User: The target is a bacterial nucleotidyltransferase family protein, and the binder is a 65-residue minibinder.
Target sequence: MTDPDLISLFVQPLNRLRIPYLVTGGVAAVIYGEPRLTRDIDLVLDLRAGDVPRLAGAWSTGDFYVPPVEVMAEEAARPAHGHFNIMHQDTAFRADVYCLGSEDELGAWALRHARQIRIGDDEVAVAPVEYVIVKKMQYFMTGGSDRHLRDIRAMLRLCGDQVDQAELERWLDQLNLRRVWNDVIQRQAES
Starting binder, the first template: MTEREEVVAAYVEFLTNQDLAMNREDPDFQPDGGKLRELFERYGVDPEDVMREAYRRYREERRRR

Folding the sequences together gives this model.
């Protein structure tokens, strides 16, 4: 039996449905940076109320734990922080779905600028590297984990020539992240 | 505690930890879906019923924060 993977389980159905999405979080960090094992895929969806029944029907409830359609609709309708999970029963692999909030300008920008990356036979919409970097700065600001800084440095080392520097700086300024960025990313790089 | 209540409580904890992980990306708050899978299999509860109740409770708890 071929082992299922996160792309075949969770991205292929989204491609078939043509619901706007992007892959972010740990899988995006692996794509742009250092490899690591992960059992979940983080997805941002521009999920409208009309799309919810189609999304809920994309996975068999005999093979997946899928939230009731009204739960998905309620989460998608939240102005911020709507989320739900879809879990493959046999492997416990899961998709962590984050609904695009009405005031999330960075998320909206990222969805419009998603990178299409071929992984095997699949086209995968991946968050722009600038989005991933900015999100990790926000997470560092909230929780302080050095892991986020290490991921950022790895992405800059491995993919730095692909980063739109002007766009990155614009988001850092708009989200009030520039001062910390200078202190923890640029100052340390000067040593 | 009934079997259903145990699974509902575990799912609420999972959702809460996921929200904390999203905001902090802290390894100590990484949710473990394997435990939920094991509870669903072990107890034979209706997953739709469990998820409906868990999201209802999670939403109420989140509003209080």
């Amino acid at each position: 039996m071929t082992d299922p993977d996160l792309i075949s389980l969770f991205v292929q159905p989204l491609n078939r449905l043509r619901i706007p999405y992007l892959v972010t979080g740990g899988v995006a960090a692996v794509i742009y940076g250092e490899p690591r094992l992960t059992r979940d895929i983080d997805l941002v969806l521009d999920l409208r109320a009309g799309d919810v029944p189609r999304l809920a029907g994309a996975w068999s409830t005999g093979d997946f734990y899928v939230p009731p359609v009204e739960v998905m609709a309620e989460e998608a309708a939240r102005p911020a922080h709507g989320h739900f999970n879809i879990m493959h029963q046999d492997t416990a692999f899961r998709a962590d779905v984050y609904c695009l909030g009405s005031e999330d300008e960075l998320g909206a920008w990222a969805l419009r600028h998603a990178r299409q990356i071929r992984i095997g036979d699949d086209e995968v919409a991946v968050a722009p590297v600038e989005y991933v970097i900015v999100k990790k700065m926000q997470y560092f600001m909230t929780g302080g984990s050095d892991r986020h800084l290490r991921d950022i440095r790895a992405m800059l080392r491995l993919c730095g020539d692909q980063v739109d520097q002007a766009e990155l700086e614009r988001w850092l300024d708009q989200l009030n992240l520039r001062r910390v960025w200078n202190d923890v990313i640029q100052r340390q790089a000067e040593s | 505690m009934t079997e259903r209540e145990e699974v509902v409580a575990a799912y609420v904890e999972f959702l809460t930890n996921q929200d904390l992980a999203m905001n902090r990306e802290d390894p100590d708050f990484q949710p473990d879906g394997g435990k939920l899978r094991e509870l669903f299999e072990r107890y034979g509860v209706d997953p739709e019923d469990v998820m409906r109740e868990a999201y209802r409770r999670y939403r109420e708890e989140r509003r209080r924060r």
Every structure and every binding outcome discussed here is a model's output, not a laboratory measurement. The first variant combines R24H, P31K, R52Y and R62M. In the template, R24 on helix 1 grazes the target's Y139, T142, G143 and H148, and P31 in the following loop brushes R94. On helix 3, R52 packs against P68 and forms a salt bridge with E70, while R62 lies on R78 and H81 and bonds to H81's backbone. Estimate whether these edits improve, impair or maintain binding.

Model: They likely impair it: the variant is predicted to be worse, and the template stays. The model gives no trustworthy placement for the new side chains. One plausible factor is that Y52 is uncharged and cannot replace R52's salt bridge to E70, but four edits arrive together and none can be blamed alone.

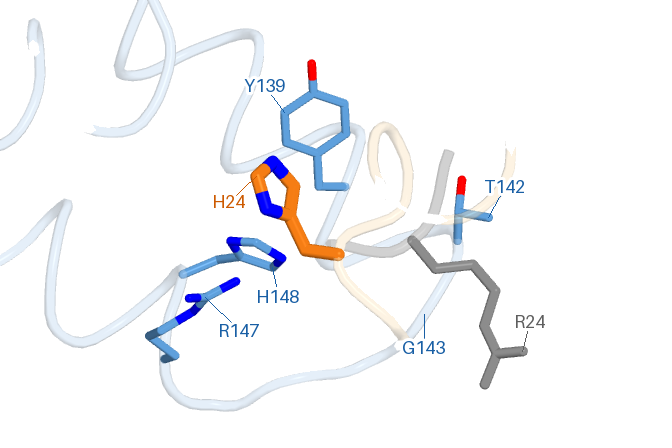
R24H laid onto the template's pose, with the old side chain gray, the new one orange and the target's Y139, T142, G143, R147 and H148 blue. These views use one predicted model apiece and draw its polar contacts as dashes; a bond that most other predictions lack is treated as absent in the text.

User: Next come Q18L, F40L, M51V and R52V. Q18 on helix 1 hydrogen-bonds to the target's H83, N85 and Y98. F40 on helix 2 packs on Y65, M51 on helix 3 covers Y65, V66 and P67, and R52 has the P68 and E70 contacts already described. Does the binder bind the target better with these edits?

Model: No, it is predicted to be far worse, so none of them is kept. No reliable pose comes out for any of the four. All four replacements are aliphatic, so the hydrogen bonds of Q18 and the charge pairing of R52 have no substitute, which probably matters. How the damage divides among the positions stays unknown.

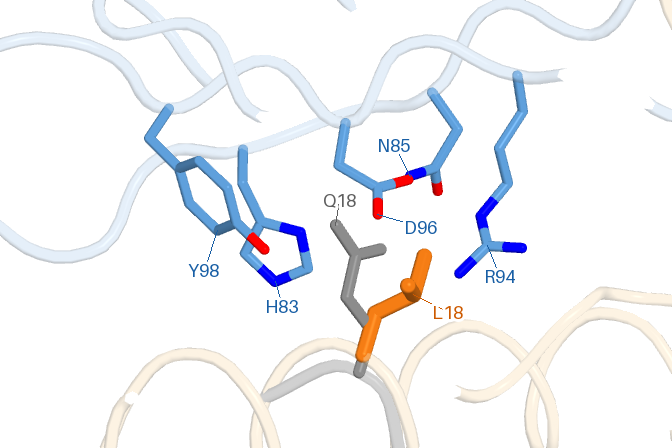
Q18L laid onto the template's pose, with the target's H83, N85, R94, D96 and Y98.

User: Now a single edit, R24D. R24 only skims Y139, T142, G143 and H148 on the target. With respect to the target, does this variant bind more tightly than the template?

Model: No; predicted binding is essentially unchanged, and the template keeps R24. D24 still skims G143 and H148. Nearby, the binder's D28 gains a salt bridge with the target's R147, while Q18 stops packing on H83 and E25 stops packing on H148. A position with such light contact probably has little to lose, even when its charge is reversed.

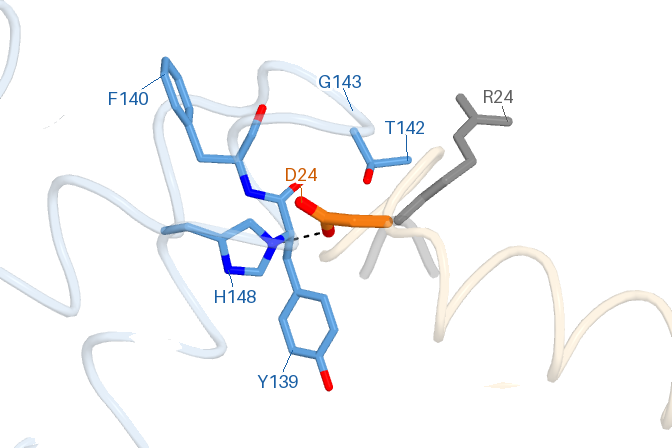
R24D, with the target's Y139, F140, T142, G143 and H148.

User: Another single edit is R62M, near the end of helix 3. R62 packs on the target's R78 and H81 and bonds to H81's backbone, but it also sits close to R78's like charge. Does R62M hurt the binder's binding?

Model: No, binding is predicted to hold about level, and the template is unchanged. M62 settles on no steady partner, while the binder's R59 gains a salt bridge with the target's E75. Perhaps escaping the repulsion from R78 offsets the contacts that R62 gives up.

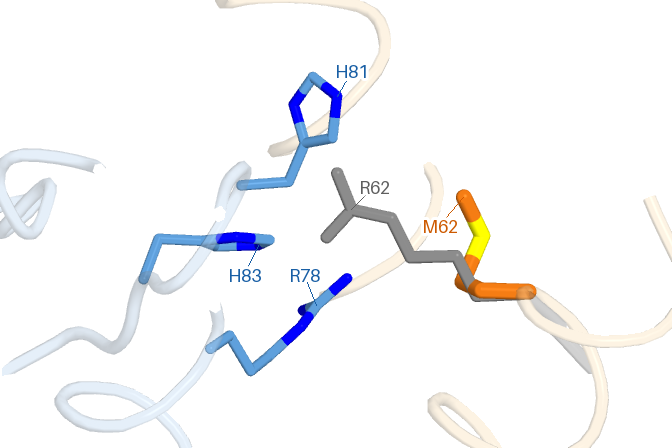
R62M, with the target's R78, H81 and H83.

User: G33M puts a long side chain where the template has none. G33 lies in the loop before helix 2 and just brushes the target's M87 and R94. Estimate whether it improves, impairs or maintains binding.

Model: It likely maintains binding, and the template stays as it is. M33 does pack on M87 and R94, as a larger nonpolar side chain can, but the binder's E25 lets go of H148. The extra contact brings no predicted gain, possibly because of that loss elsewhere.

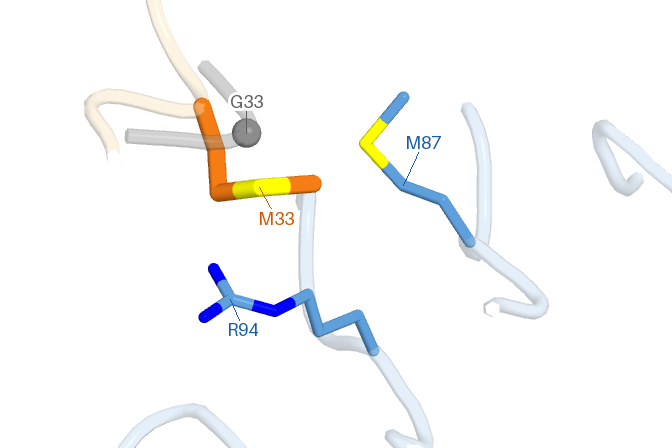
G33M, with the target's M87 and R94.

User: F40Y is a small change on helix 2, adding one hydroxyl to the ring that packs on the target's Y65. Does the binder bind better with it?

Model: No, the prediction is worse, and F40 stays. Y40 still packs on Y65, and there are gains elsewhere: P27 packs on H148, P31 makes a backbone hydrogen bond to R94, and R59 bonds to V71's backbone. Against that, E48 no longer packs on P68. The contacts do not really account for the drop, though the added hydroxyl may be unwelcome in a mostly nonpolar contact.

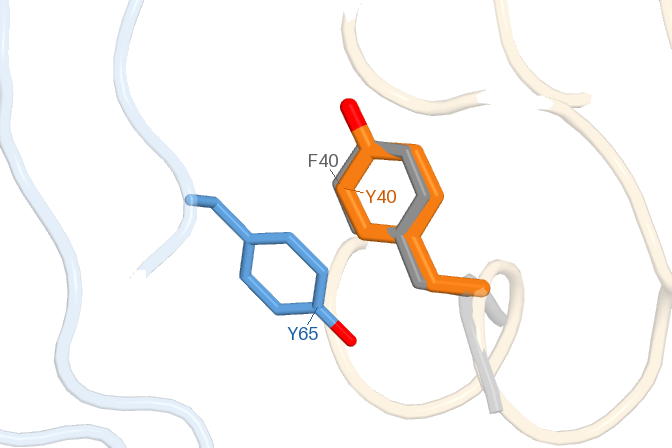
F40Y, with the target's Y65.

User: The next variant joins F14W, L15M, F40N and Y55F. On helix 1, F14 packs on the target's N85 and R94, and L15 lightly touches H83 and N85. F40 packs on Y65. Y55, in the middle of helix 3, rests on P67, V71, E75 and F84. Is this variant a tighter binder than the template?

Model: No; predicted binding is far weaker, and all four edits are dropped. The model cannot place the new side chains with confidence. N40 is small and polar, so it probably makes a poor partner for Y65's ring, but the grouping leaves the share of each edit open.

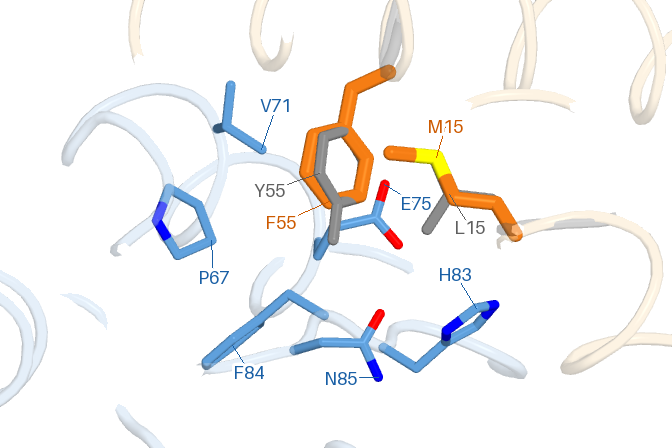
Y55F and L15M laid onto the template's pose, with the target's P67, V71, E75, H83, F84 and N85.

User: M22Q swaps a nonpolar side chain on helix 1 for a polar one. M22 packs on the target's Y98. Does the edit hurt binding?

Model: No, binding is predicted to be about the same, and M22 remains in the template. Q22 turns to a different partner, packing on Y139 and hydrogen-bonding to it. The binder's R59 also gains a salt bridge with E75, while Q18 loses its packing on H83. The new polar contact probably makes up for the lost nonpolar one.

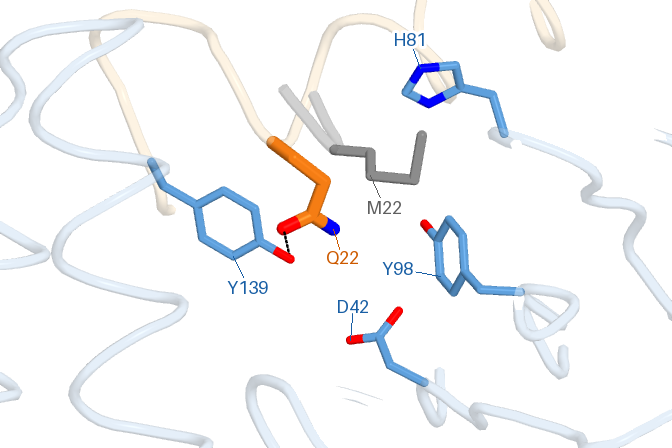
M22Q, with the target's D42, H81, Y98 and Y139.

User: E25M, R37H, M51K and Y55L come together. E25, in the loop after helix 1, pairs with the target's K136 and packs on Y139 and H148. R37 on helix 2 packs on Q89 and A92, and its side chain bonds to the backbone of Q89 and D90. M51 and Y55 hold the contacts given earlier. Estimate the effect.

Model: They likely impair binding, and by a large margin; the template is kept. None of the new side chains has a dependable position. K51 would set a charge among Y65, V66 and P67, a mostly nonpolar patch, which is one likely problem. The result belongs to the group, not to that edit alone.

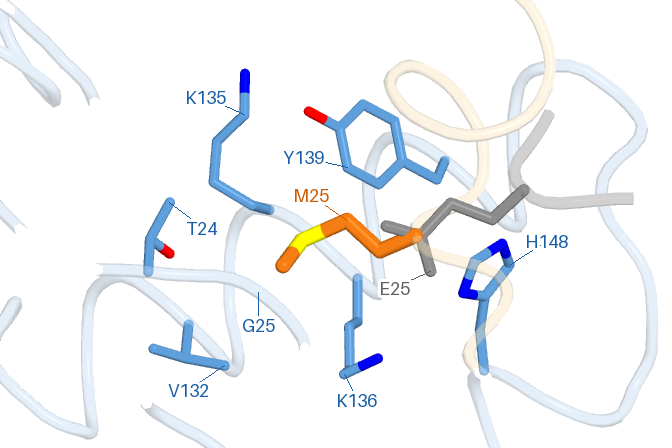
E25M, with the target's T24, G25, V132, K135, K136, Y139 and H148.

User: Now V7L, N23L, V45I and Y55R. V7 on helix 1 and V45 in the loop before helix 3 have no steady contact with the target, and N23 grazes Y139 and T142. Y55 has the broad contact with P67, V71, E75 and F84. Does the binder bind better with these?

Model: No, much worse by the model's estimate, so the template does not change. The new residues' poses are too uncertain to read. Y55R is the only edit at a well-packed position, and arginine has no aromatic ring to lay over V71 and F84. That makes it the likeliest cause, though no test here isolates it.

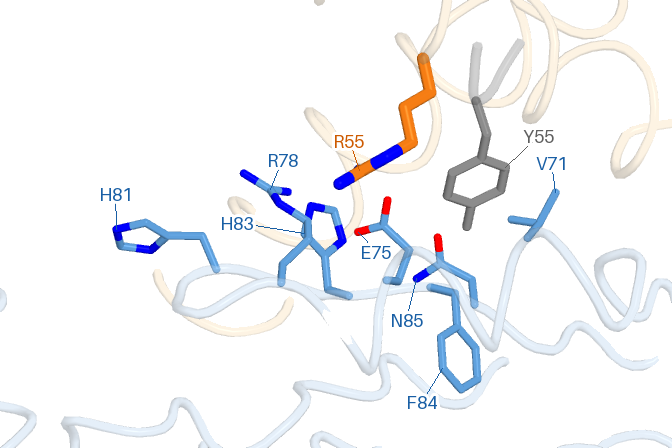
Y55R laid onto the template's pose, with the target's V71, E75, R78, H81, H83, F84 and N85.

User: R52I is on its own. R52 packs on the target's P68 and forms a salt bridge with E70. Does this variant bind more tightly than the template?

Model: No; binding is predicted to be far weaker, and R52 stays. I52 gets no confident placement. Isoleucine could still offer nonpolar contact to P68, but it has no charge to pair with E70, and that is the probable reason. Because the edit is alone, the loss can be assigned to this position.

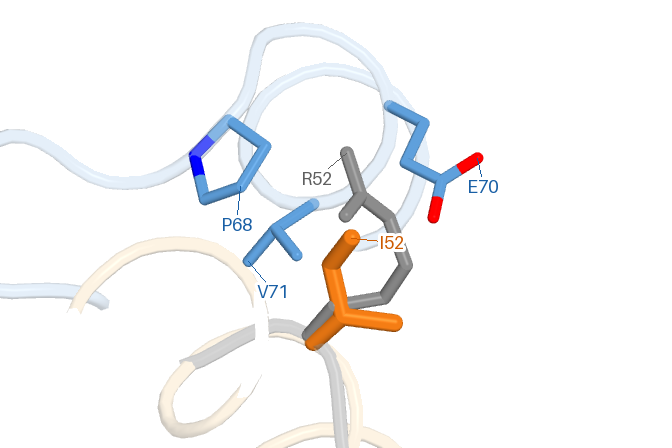
R52I, with the target's P68, E70 and V71.

User: R52I returns with E25S, G34W and R62K. E25 pairs with K136 on the target and packs on Y139 and H148, G34 at the start of helix 2 brushes A92, and R62 lies near R78 and H81. Do these edits hurt the binder's binding?

Model: Yes, they are predicted to hurt it badly, and the template carries on without them. Again the model commits to no pose for the new residues. R52I alone already gives a large predicted loss, so it may explain most of this one. What the other three contribute cannot be told.

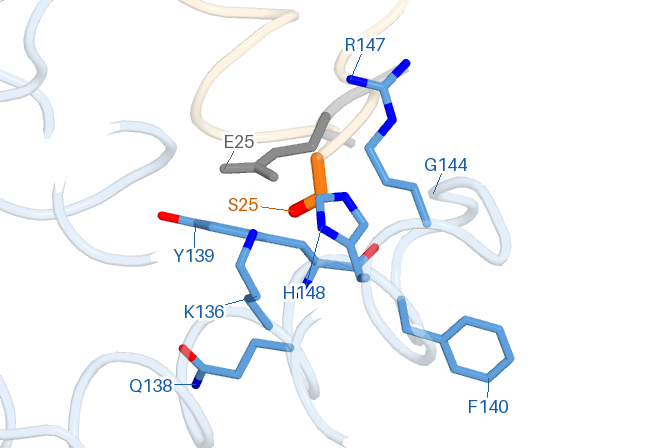
E25S, with the target's K136, Q138, Y139, F140, G144, R147 and H148.

User: F14E, M22F, R37P and Y55V are next. They replace F14 on N85 and R94, M22 on Y98, R37 with its bonds to the backbone of Q89 and D90, and Y55 on P67, V71, E75 and F84. Estimate whether they improve, impair or maintain binding.

Model: They likely impair it severely, and the template is retained. The predicted pose is not firm enough to assign new contacts. P37 cannot make the side-chain hydrogen bonds that R37 makes, which is a likely part of the loss, but three other contact positions change at the same time.

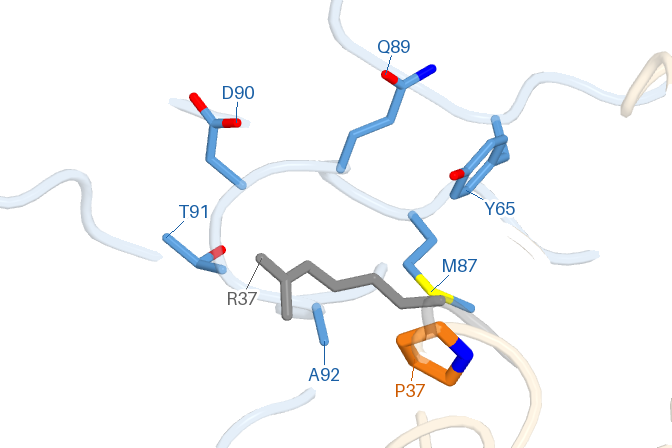
R37P laid onto the template's pose, with the target's Y65, M87, Q89, D90, T91 and A92.

User: E25F changes only the loop residue that pairs with the target's K136 and packs on Y139 and H148. Does the binder bind the target better with it?

Model: No, about the same, according to the prediction, so E25 stays. F25 packs on Y139 and T142, and the binder's P31 gains a backbone hydrogen bond to R94. Aromatic contact seems to stand in for the lost salt bridge, which suggests that the pairing with K136 is not essential.

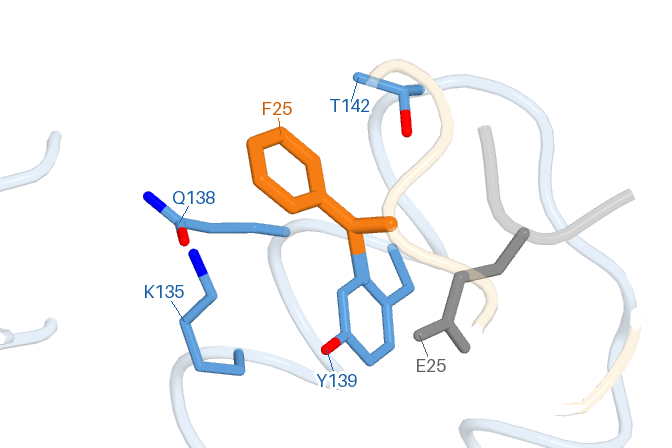
E25F, with the old binder laid onto the new pose and the target's K135, Q138, Y139 and T142.

User: Q30K is in the same loop, a little further along. Q30 makes no steady contact with the target. Is this variant a tighter binder than the template?

Model: Yes, it is predicted to bind far more tightly, and K30 enters the template. K30 forms salt bridges with the target's D40, D42 and D96 and packs on D96, though it also sits near R94's like charge. The loop shifts its contacts too: D26 packs on H148, P27 on Y139, and D28 pairs with R147, while Q18 leaves H83 and E25 leaves Y139 and H148. The likely reason is simple charge matching, a positive side chain placed among three acidic ones.

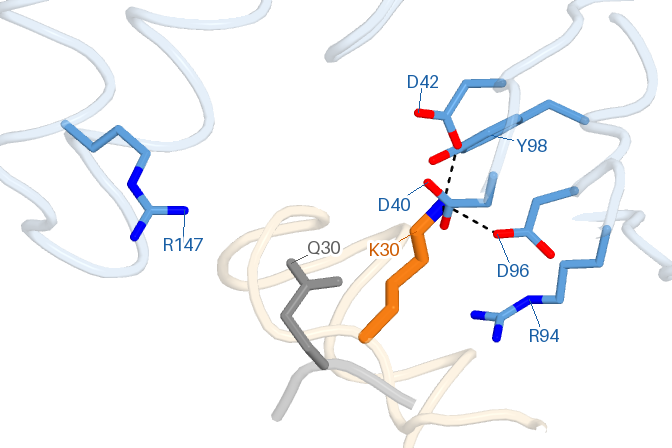
Q30K, with the target's D40, D42, R94, D96, Y98 and R147.

User: With K30 in the template, the next edit is D28E. D28 now forms salt bridges with the target's R36 and R147 and packs on R147, but lies near the like charge of D151. Does D28E hurt binding?

Model: No, predicted binding is essentially unchanged, and the template keeps D28. E28 has no steady contact. Q18 and Y58 now pack on H83 and E25 on Y139, while D19's bond to H83, M22's packing on H83 and R59's packing on V71 disappear. Relief from D151's repulsion may help to balance the lost salt bridges.

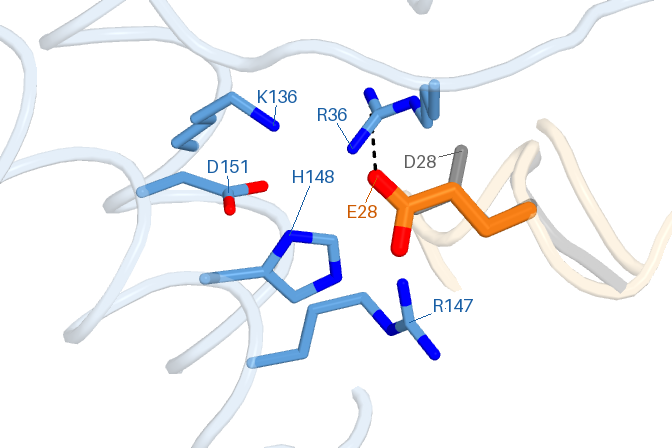
D28E, with the target's R36, K136, R147, H148 and D151.

User: A9E, M22I, E25G and R62F are added to the K30 template. A9 on helix 1 touches nothing steadily. M22 packs on the target's H83 and Y98, E25 now merely grazes Y139, T142 and G143, and R62 packs on R78 despite the like charge. Estimate the effect.

Model: They likely improve binding, by a plain margin, and all four join K30 in the template. I22 keeps the packing on Y98, and G25 makes a backbone hydrogen bond to H148. D26's side chain bonds to the backbone of S145, and P27 packs on H148. E9 and F62 find no steady partner. There are costs: Q18 loses its bond to D96, K30 no longer packs on D96, and R63 comes near R78's like charge. The new loop hydrogen bonds may be the source of the gain, but no single edit can claim it.

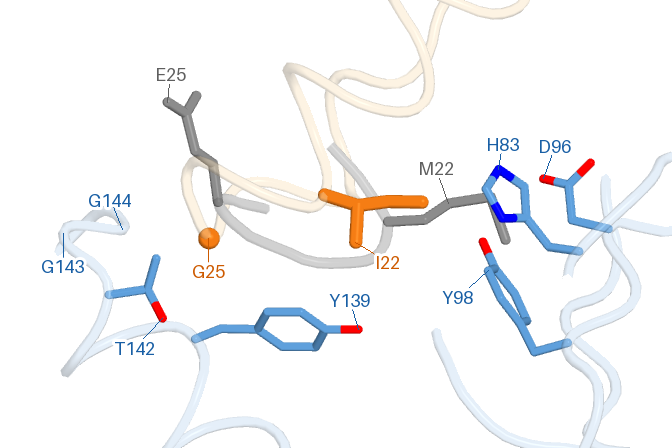
M22I and E25G, with the target's H83, D96, Y98, Y139, T142, G143 and G144.

User: From that template, the variant takes D26N, F40H, E41N and E48R. D26 bonds to the backbone of the target's S145, F40 packs on Y65, E41 on helix 2 skims Y65 and Q89, and E48 on helix 3 packs on P68. Does the binder bind better with them?

Model: No, far worse in the model's ranking, and the template is left alone. H40 packs on Y65 and hydrogen-bonds to it, R48 moves to T61, N26 only brushes G143 and S145, and N41 has no steady contact. Y11 reaches Y65, F14 reaches M87, and Q18 bonds to D96, yet R59 loses its bond to V71's backbone and its salt bridge with E75. Losing the polar links of D26 and R59 probably outweighs the gains, though the edits cannot be separated.

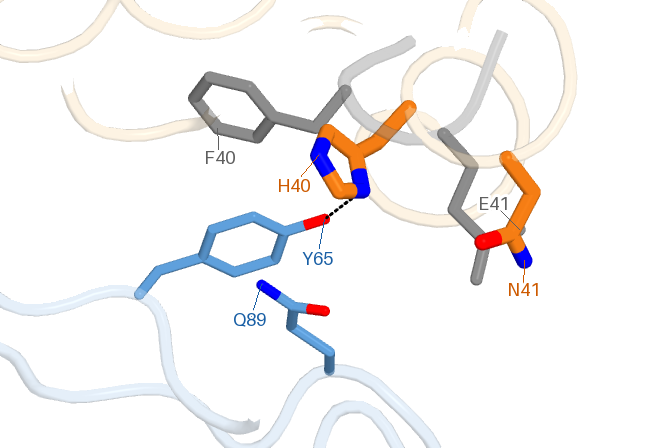
F40H and E41N, with the target's Y65 and Q89.

User: Which design ends up best, and what does this target want from a binder?

Model: The best is the template with Q30K, A9E, M22I, E25G and R62F, predicted to bind far better than the starting design.
Final binder: MTEREEVVEAYVEFLTNQDLAINRGDPDFKPDGGKLRELFERYGVDPEDVMREAYRRYREEFRRR

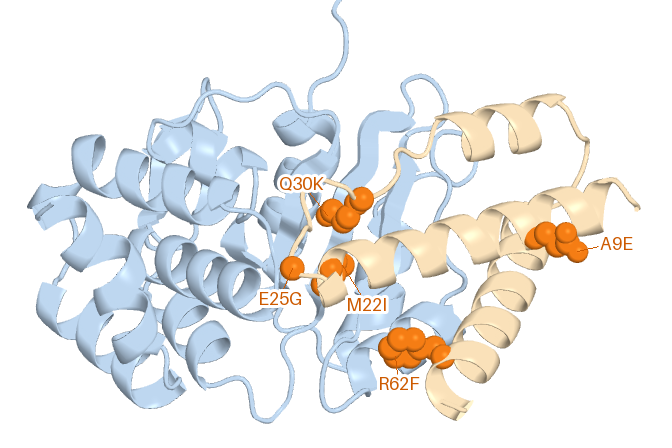
The whole modelled complex, with the target pale blue, the binder pale orange and the side chains that differ from the start shown as orange spheres.

The predictions favor matching charge first. Position 30 wants a positive side chain to meet the target's acidic D42 and D96, and Q30K is the one single edit with a large predicted gain. Position 52 wants arginine, for E70 and P68; isoleucine alone is predicted to be very costly, and valine and tyrosine appear only in losing groups.

Next comes nonpolar and aromatic cover. Position 40 favors phenylalanine against Y65: tyrosine alone is predicted to be worse, and leucine, asparagine and histidine all sit in losing groups. Y55, M51 and F14 fill similar roles over V71 and F84, over Y65, V66 and P67, and over N85 and R94. Every variant that changes them fares far worse, but always with other edits, so keeping them is prudent rather than proven. The same caution covers R37, whose side chain bonds to the backbone of Q89 and D90.

Other positions look tolerant. R24D, G33M and R62M alone change little, as do M22Q and E25F, and D28E is neutral even though it gives up salt bridges. In the loop, G25 and D26 bond to H148 and S145 in the best design, but their separate worth is untested. What to avoid, then, is an uncharged side chain at position 52, a polar one at position 40, and the assumption that more contact always means better predicted binding.